A nanobody against ribosomal protein bL17, mutant by mutant

The binder covers a surface of the bacterial large ribosomal subunit protein bL17 made of strands, with helices alongside and a proline-containing loop leading away from one strand. Hydrophobic side chains sit there among lysines and arginines. The binder is a nanobody of 124 residues, with three variable loops (CDR1, CDR2 and CDR3) on a conserved framework. All structures and binding effects described here are computed predictions, and none has been measured.

Target sequence: MRHRKANKKLGRPTDQRIALLKNQVTQLLLHGKITTTEAKARATKRLAEKTITIARAGDLHAKRQAREVVNNADAFKKLFAEIAPRFKDRPGGYVRMVKLPPRRGDATPMAMIMLAED

Starting nanobody: QVQLVESGGGLVQAGDSLTLSCAASGRLYGVYQLGWFRQHPGKEREFVASIEWDGGITYYADSVKGRFTISRDDVKNMVYLQMNSLKPEDTAVYYCAAIFRLSPGDVELIDIYWGQGTQVTVSS

Here is the predicted structure of the unmutated complex.
């Protein structure tokens, strides 16, 4: 039995986290790299790699699935026209990660993630 | 364009000390930080130590605090990593790096320029 819908509708941390990760995937696709906290970088890397895997199929079904993650028109176009084709012969590892110096002020662990080369 | 050349890597025993050097040349204007990263076999590259270009504030990964010290010589454009009390888990390729901060829109963008790397191997 499902818990009350009110928790889902009130912008729970899980929903806000998912929306944040989708936006970060979009920015990664647009810019080729982003910097964020290490925890968010790891989660965004996983979602981005899943999304690229889906996009490699290139068909209508793949486009419908990818739209659930990538709602920005320019990022969506890049994903299917440029990024996914670049990785057609690669079984995985589409996103690389580098641990960075901690953020000044609160010392939060930071990381950069970037689209891999071929 | 910036060039970074590391030296000082090698094979040492646990408990030993080693000093890594990095000669930085080319265009350094606008650099945010200079520092050291390392890459363990099969793992992502990780921050070790860095020093801000302006003001000289230093940062250390938790795993090396108290054992490693970063310093620089502004006249020679050299960055040094003094590594004391080395452990087998410090075994990695060590990279000198120059970190540039871009002016982001919604996200912070950083460029990192890498040296070729120098191997440090710590045997037990």
């Amino acid at each position: 039995m499902r818990h009350r819908k009110a928790n889902k509708k009130l912008g729970r941390p899980t929903d806000q986290r998912i929306a944040l990760l989708k936006n970060q995937v979009t920015q990664l696709l647009l810019h080729g790299k982003i910097t964020t906290t290490e925890a968010k970088a790891r989660a965004t890397k996983r979602l981005a790699e899943k999304t690229i895997t889906i996009a490699r199929a290139g068909d209508l079904h793949a486009k419908r699935q990818a739209r659930e993650v990538v709602n920005n028109a320019d990022a969506f176009k890049k994903l299917f026209a440029e990024i996914a084709p670049r990785f057609k012969d690669r079984p995985g590892g589409y996103v690389r990660m580098v641990k960075l110096p901690p953020r000044r002020g609160d010392a939060t662990p930071m990381a950069m993630i970037m689209l891999a080369e071929d | 364009q910036v060039q970074l050349v590391e030296s000082g890597g090698g094979l040492v025993q646990a408990g030993d000390s080693l000093t890594l050097s990095c000669a930085a040349s080319g265009r350094l204007y606008g650099v945010y930080q200079l520092g050291w990263f390392r890459q363990h076999p099969g793992k992502e590259r990780e921050f070790v130590a860095s020093i801000e270009w302006d003001g000289g504030i230093t940062y250390y990964a938790d795993s090396v605090k108290g054992r490693f010290t970063i310093s620089r010589d502004d006249v020679k454009n050299m960055v040094y990593l003094q590594m004391n009390s080395l452990k087998p888990e410090d075994t990695a390729v060590y990279y000198c790096a120059a970190i540039f901060r871009l002016s982001p829109g919604d996200v912070e963008l950083i460029d990192i320029y890498w040296g070729q790397g120098t191997q440090v191997t710590v045997s037990s």

Numbering runs sequentially along each chain and follows no antibody scheme. In the starting model, framework residues Arg45 and Phe47 form backbone hydrogen bonds with target Lys99, while Phe37, Phe47 and Trp114 between them cover target Val98, Leu100, Pro101 and Pro102. CDR3 lies over the region around target His31, Lys33 and Thr35. The binder's Glu44, Glu52 and Asp111 form salt bridges with target Arg42, Arg104 and Lys33, respectively. Each mutant is made from the working design, the best sequence so far, which at first is this starting nanobody.

Relative to the working design, the CDR3 replacements I110F and I112R seem to strongly disfavor predicted complex formation. Both original isoleucines rest against target Met112, and binder Ile110 also touches target Thr35 and hydrogen-bonds through its backbone to Lys33. The mutant cannot be placed reliably on the target, so its contacts are unknown. A bulky ring or a positive charge may fit this patch poorly, but their effects cannot be separated. Neither is kept.

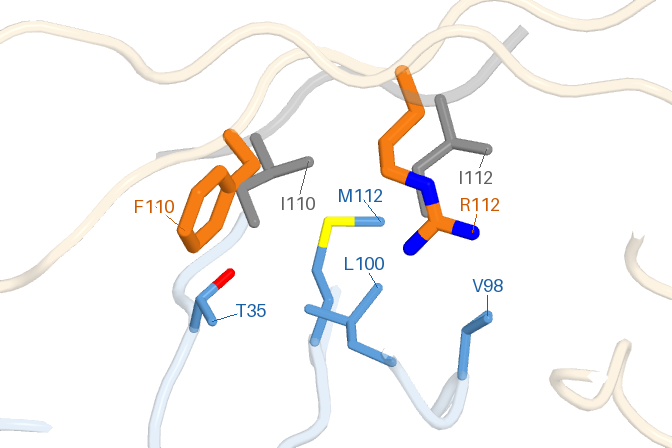
I110F and I112R beside target Thr35, Val98, Leu100 and Met112, with old side chains gray, new ones orange and target residues blue. Only one of the repeated predictions is pictured each time, with dashes for its possible hydrogen bonds; some don't hold up in repeat predictions, and the text doesn't count them.

Given G55S in CDR2 and L102Y and D106T in CDR3, predicted binding rises. Binder Leu102 has no lasting contact, whereas Tyr102 lies against target Lys33 and hydrogen-bonds to it. Tyrosine suits lysine because its ring can cover the hydrocarbon stem while its hydroxyl offers a polar partner. Binder Ser55 grazes target Arg104, Thr106 gives up a faint contact with target Gln27, and Glu108 loses its backbone hydrogen bond to target Thr35. The tyrosine is a plausible source of the gain, though it is not tested alone. All three replacements enter the working design.

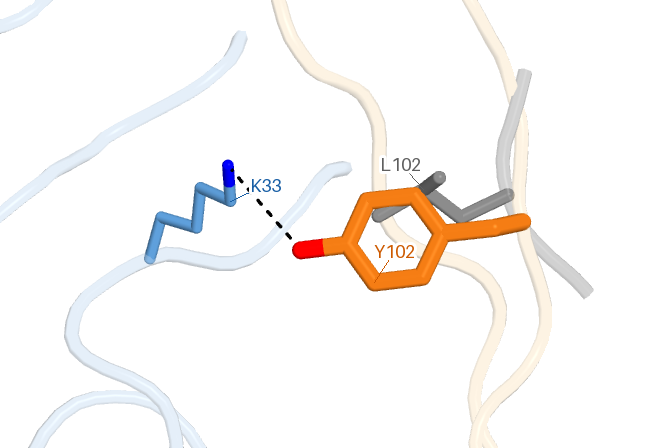
L102Y beside target Lys33.

Think of I99L with P104V, both in CDR3, as a predicted upgrade to binding. Binder Leu99 meets target Pro101 just as isoleucine does. Binder Pro104 only brushes target His31, but Val104 settles against it, perhaps helped by a backbone freed from the proline ring. The gain comes even though binder Ile110 loses contact with target Leu100 and Met112. Both replacements are carried forward.

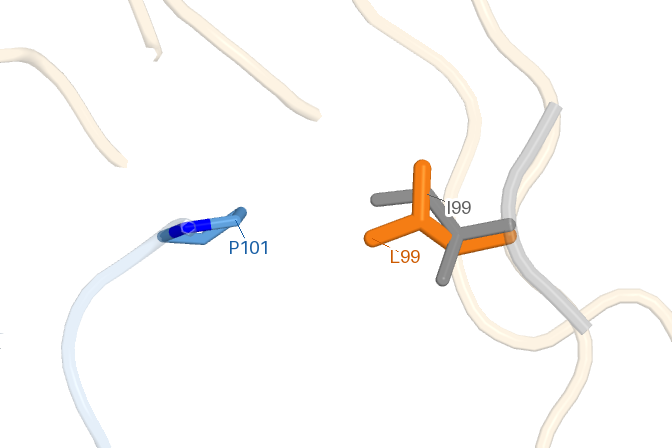
I99L beside target Pro101.

Compared with the working design, E52Q in CDR2 with Y102E and I112M in CDR3 appears to strongly disfavor the modelled complex. No trustworthy arrangement emerges, so only the old contacts offer clues. Glutamine lacks the charge that binder Glu52 uses to pair with target Arg104. Glutamate at 102 could attract target Lys33 but has no ring to lay against it, and methionine at 112 is more flexible than the isoleucine that meets target Met112. Any of these might contribute, and the mutant is set aside.

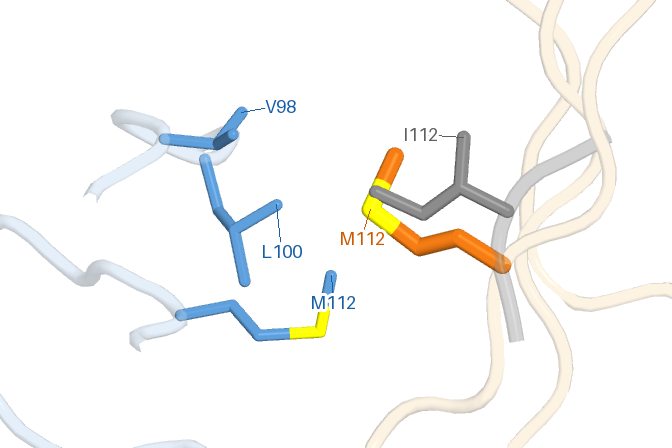
The binder's I112M beside target Val98, Leu100 and Met112.

With Y59S in CDR2 and L99I and Y102K in CDR3, computed binding drops. Binder Tyr59 rests on target Pro102, a common pairing of an aromatic ring with proline, and the short serine loses that contact. Binder Lys102 no longer engages target Lys33, whose like charge may repel it. The restored Ile99 still touches target Pro101, but binder Val104 comes away from target His31. Losing the tyrosine contacts is a reasonable explanation, and the working design stands.

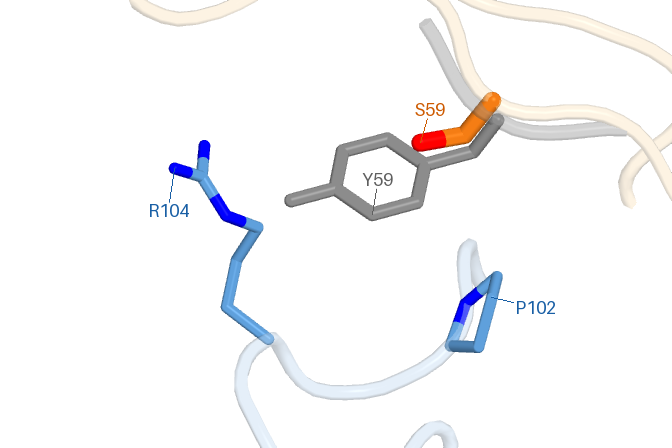
Y59S beside target Pro102 and Arg104.

Read Q33V in CDR1 with R101Y in CDR3 as a downgrade to predicted binding. In the working design, binder Gln33 lies against target Pro101, and valine fails to hold that contact. Binder position 101 has no persistent partner as either arginine or tyrosine. Elsewhere, binder Glu46 loses a salt bridge to target Lys99, while Phe37 gains contact with target Pro101 and Ile110 with target Thr35. These mixed changes single out no cause, and neither replacement is kept.

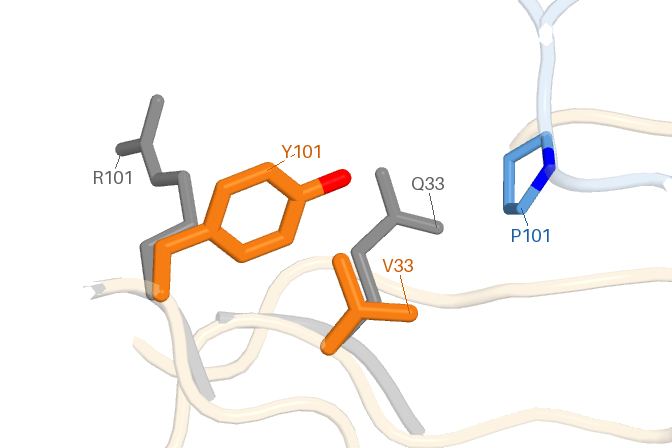
Q33V and R101Y shown with target Pro101.

Relative to the working design, Q33F with I110Q is predicted to disfavor complex formation by a wide margin. The local contacts look mild: binder Phe33 still meets target Pro101, and Gln110 keeps the backbone hydrogen bond to target Lys33 while touching Thr35. However, binder Leu99 parts from target Pro101, and binder Glu46 loses its salt bridge to target Lys99. The larger ring may displace its neighbor, or the polar glutamine may sit badly in CDR3. The mutant is discarded.

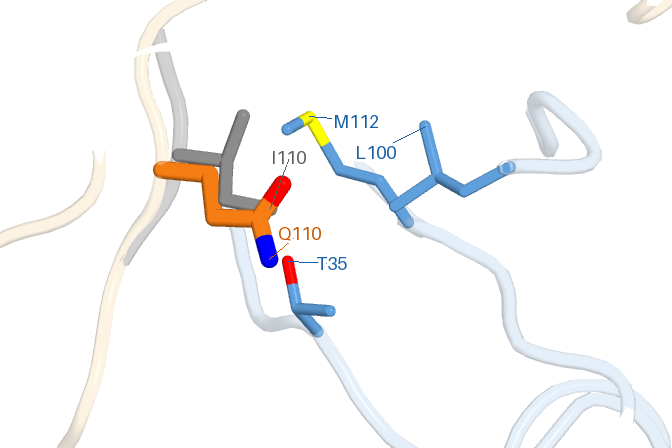
I110Q beside target Thr35, Leu100 and Met112.

Expected binding falls given S55L and I57V in CDR2 and D111L in CDR3. Binder Asp111 pairs with the positive charge of target Lys33, whereas the uncharged leucine hardly reaches that residue. Binder Ile57 leans on target Arg104, a contact the smaller valine loses, and Leu55 only skims that arginine, as serine does. Binder Leu109 also leaves target His31. The missing salt bridge and thinner packing could both matter, and none of these replacements is retained.

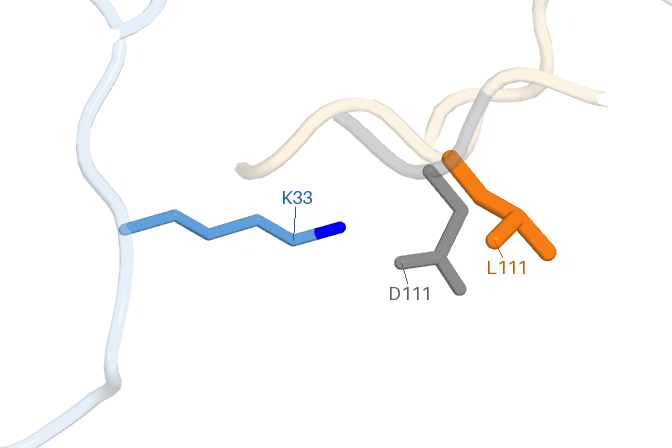
D111L beside target Lys33.

The CDR3 pair V107L and L109I amounts to a predicted downgrade. Binder Val107 sits at the fringe of target Gln27 and His31, and the longer leucine makes fuller contact with His31. Meanwhile binder Leu109 spans target His31 and Lys33, but isoleucine reaches only Lys33. Binder Ile110 gains contact with target Thr35. The added contacts evidently do not compensate, perhaps because leucine's shape matters at 109. The working design is unchanged.

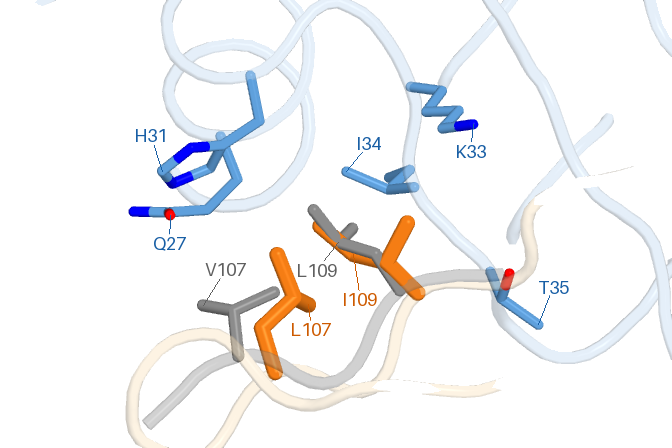
V107L and L109I beside target Gln27, His31, Lys33, Ile34 and Thr35.

Against the working design, Q33T alone seems to leave modelled complex formation about the same. Threonine loses the contact that binder Gln33 makes with target Pro101, and binder Leu99 also comes off that proline. These contacts therefore look dispensable, and their loss alone is unlikely to explain the earlier mutants containing Q33V or Q33F. The working design keeps Gln33.

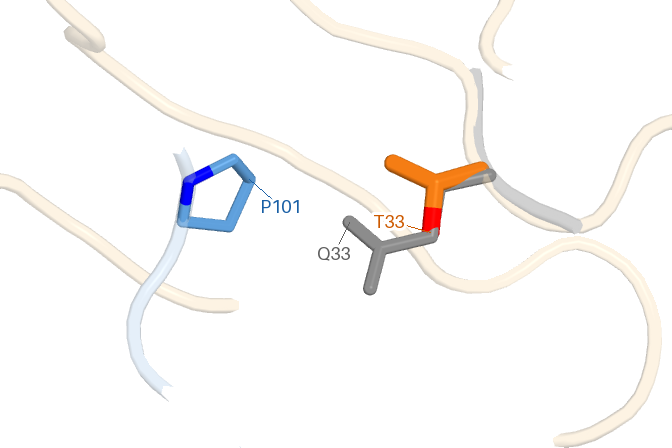
Q33T beside target Pro101.

Given I110Q by itself, predicted binding drops. The hydrogen bond to target Lys33 survives, as it can when it comes from the backbone, so the contacts do not explain the result. Isoleucine may help hold CDR3 in shape in a way that a flexible, polar side chain cannot. The drop is smaller than when Q33F accompanies it, which suggests that the phenylalanine adds a cost in that pair. Ile110 stays.

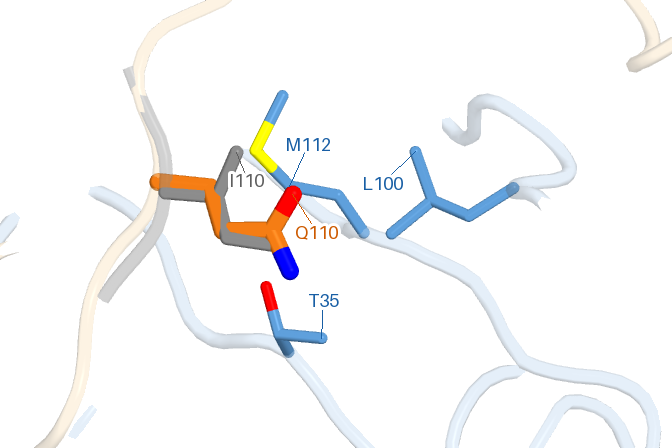
I110Q shown with target Thr35, Leu100 and Met112.

Think of I57W in CDR2 with L99M in CDR3 as roughly neutral for computed binding. Tryptophan takes over the isoleucine's contact with target Arg104, and methionine takes over the leucine's contact with target Pro101. Both positions appear to accept another sizeable hydrophobic side chain, although opposing effects could be cancelling. Neither replacement is adopted.

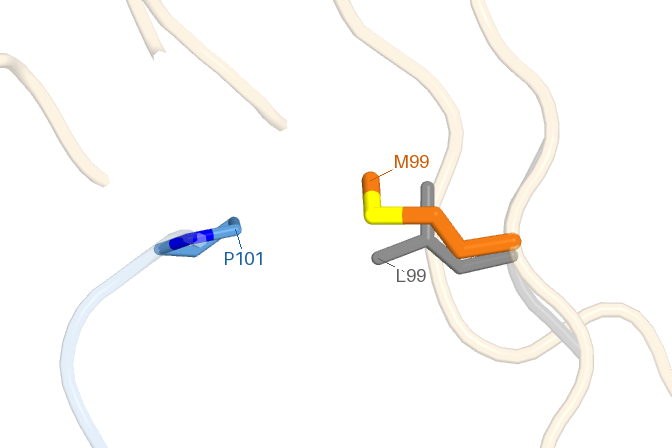
L99M beside target Pro101.

Relative to the working design, E52D and S55Y in CDR2 with L109D in CDR3 are predicted to disfavor complex formation heavily. Aspartate keeps the charge of binder Glu52 but is one carbon shorter, and the salt bridge to target Arg104 dwindles to a glancing contact, while Tyr55 now lies against that arginine. Binder Asp109 trades leucine's packing on target His31 and Lys33 for a hydrogen bond to Thr35. Binder Val104 also loses target His31, and Glu46 loses its salt bridge to target Lys99. The new contacts apparently cannot make up for the lost ones, and the mutant is dropped.

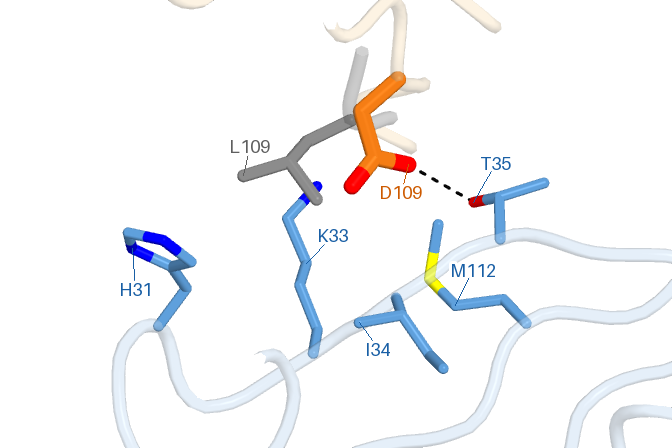
L109D beside target His31, Lys33, Ile34, Thr35 and Met112.

With T58I in CDR2, modelled binding rises. Neither threonine nor isoleucine makes sustained contact with the target here, and the only gain is between binder Arg45 and target Val98. The effect is presumably indirect. Position 58 lies between binder Ile57 and Tyr59, which both touch the target, so isoleucine might steady that segment. T58I joins the working design.

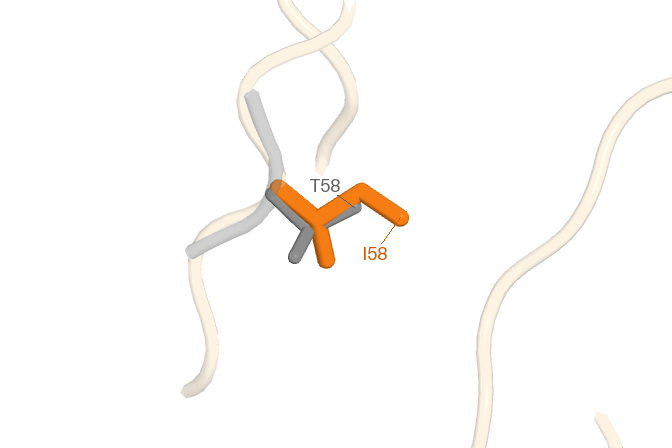
T58I, with no target residue close enough to be drawn.

Regard S103R in CDR3 as a neutral replacement for predicted binding. Neither serine nor arginine engages the target in a lasting way, which probably explains why an extra positive charge is tolerated despite the basic target surface. Ser103 is retained.

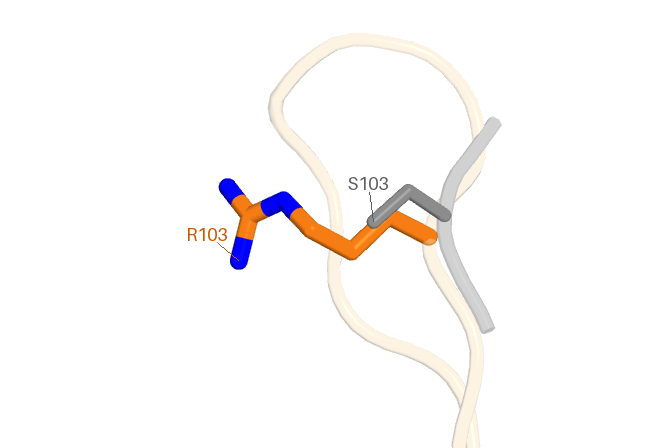
S103R, with no target residue near enough to appear.

The best design overall carries G55S, T58I, I99L, L102Y, P104V and D106T. It is predicted to bind far better than the starting nanobody, and its interface is modelled with moderate confidence.

Final sequence: QVQLVESGGGLVQAGDSLTLSCAASGRLYGVYQLGWFRQHPGKEREFVASIEWDSGIIYYADSVKGRFTISRDDVKNMVYLQMNSLKPEDTAVYYCAALFRYSVGTVELIDIYWGQGTQVTVSS

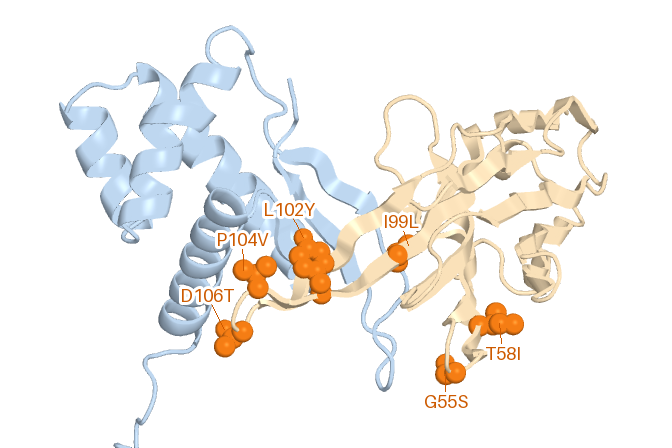
The whole final complex, with the target pale blue, the binder pale orange and the side chains that differ from the start as orange spheres.

The predictions favor a binder that meets this target's basic residues with both opposite charge and nonpolar cover. Around target Lys33, that means Asp111 for the salt bridge, Tyr102 for packing and a hydrogen bond, and the backbone of Ile110, with Leu109 and Val104 covering nearby target His31. At target Arg104, it means the full reach of Glu52 and a sizeable hydrophobic residue at 57, with Tyr59 on target Pro102 and isoleucine at 58 in apparent support. The framework supplies Phe37, Phe47 and Trp114 over the stretch from target Val98 to Pro102, backbone pairing with target Lys99, and Glu44 against target Arg42, although no mutant tests these positions.

The predictions leave some freedom for threonine at binder position 33, methionine at 99 and arginine at 103. They weigh against glutamine at 110, and against mutants that remove or shorten the acids at 52 and 111, strip the tyrosines from 59 and 102, reshape or charge Leu109, or put bulk and positive charge at 110 and 112. Among these cautions, only the one about glutamine rests on a replacement tested alone, and the others are inferred from combinations.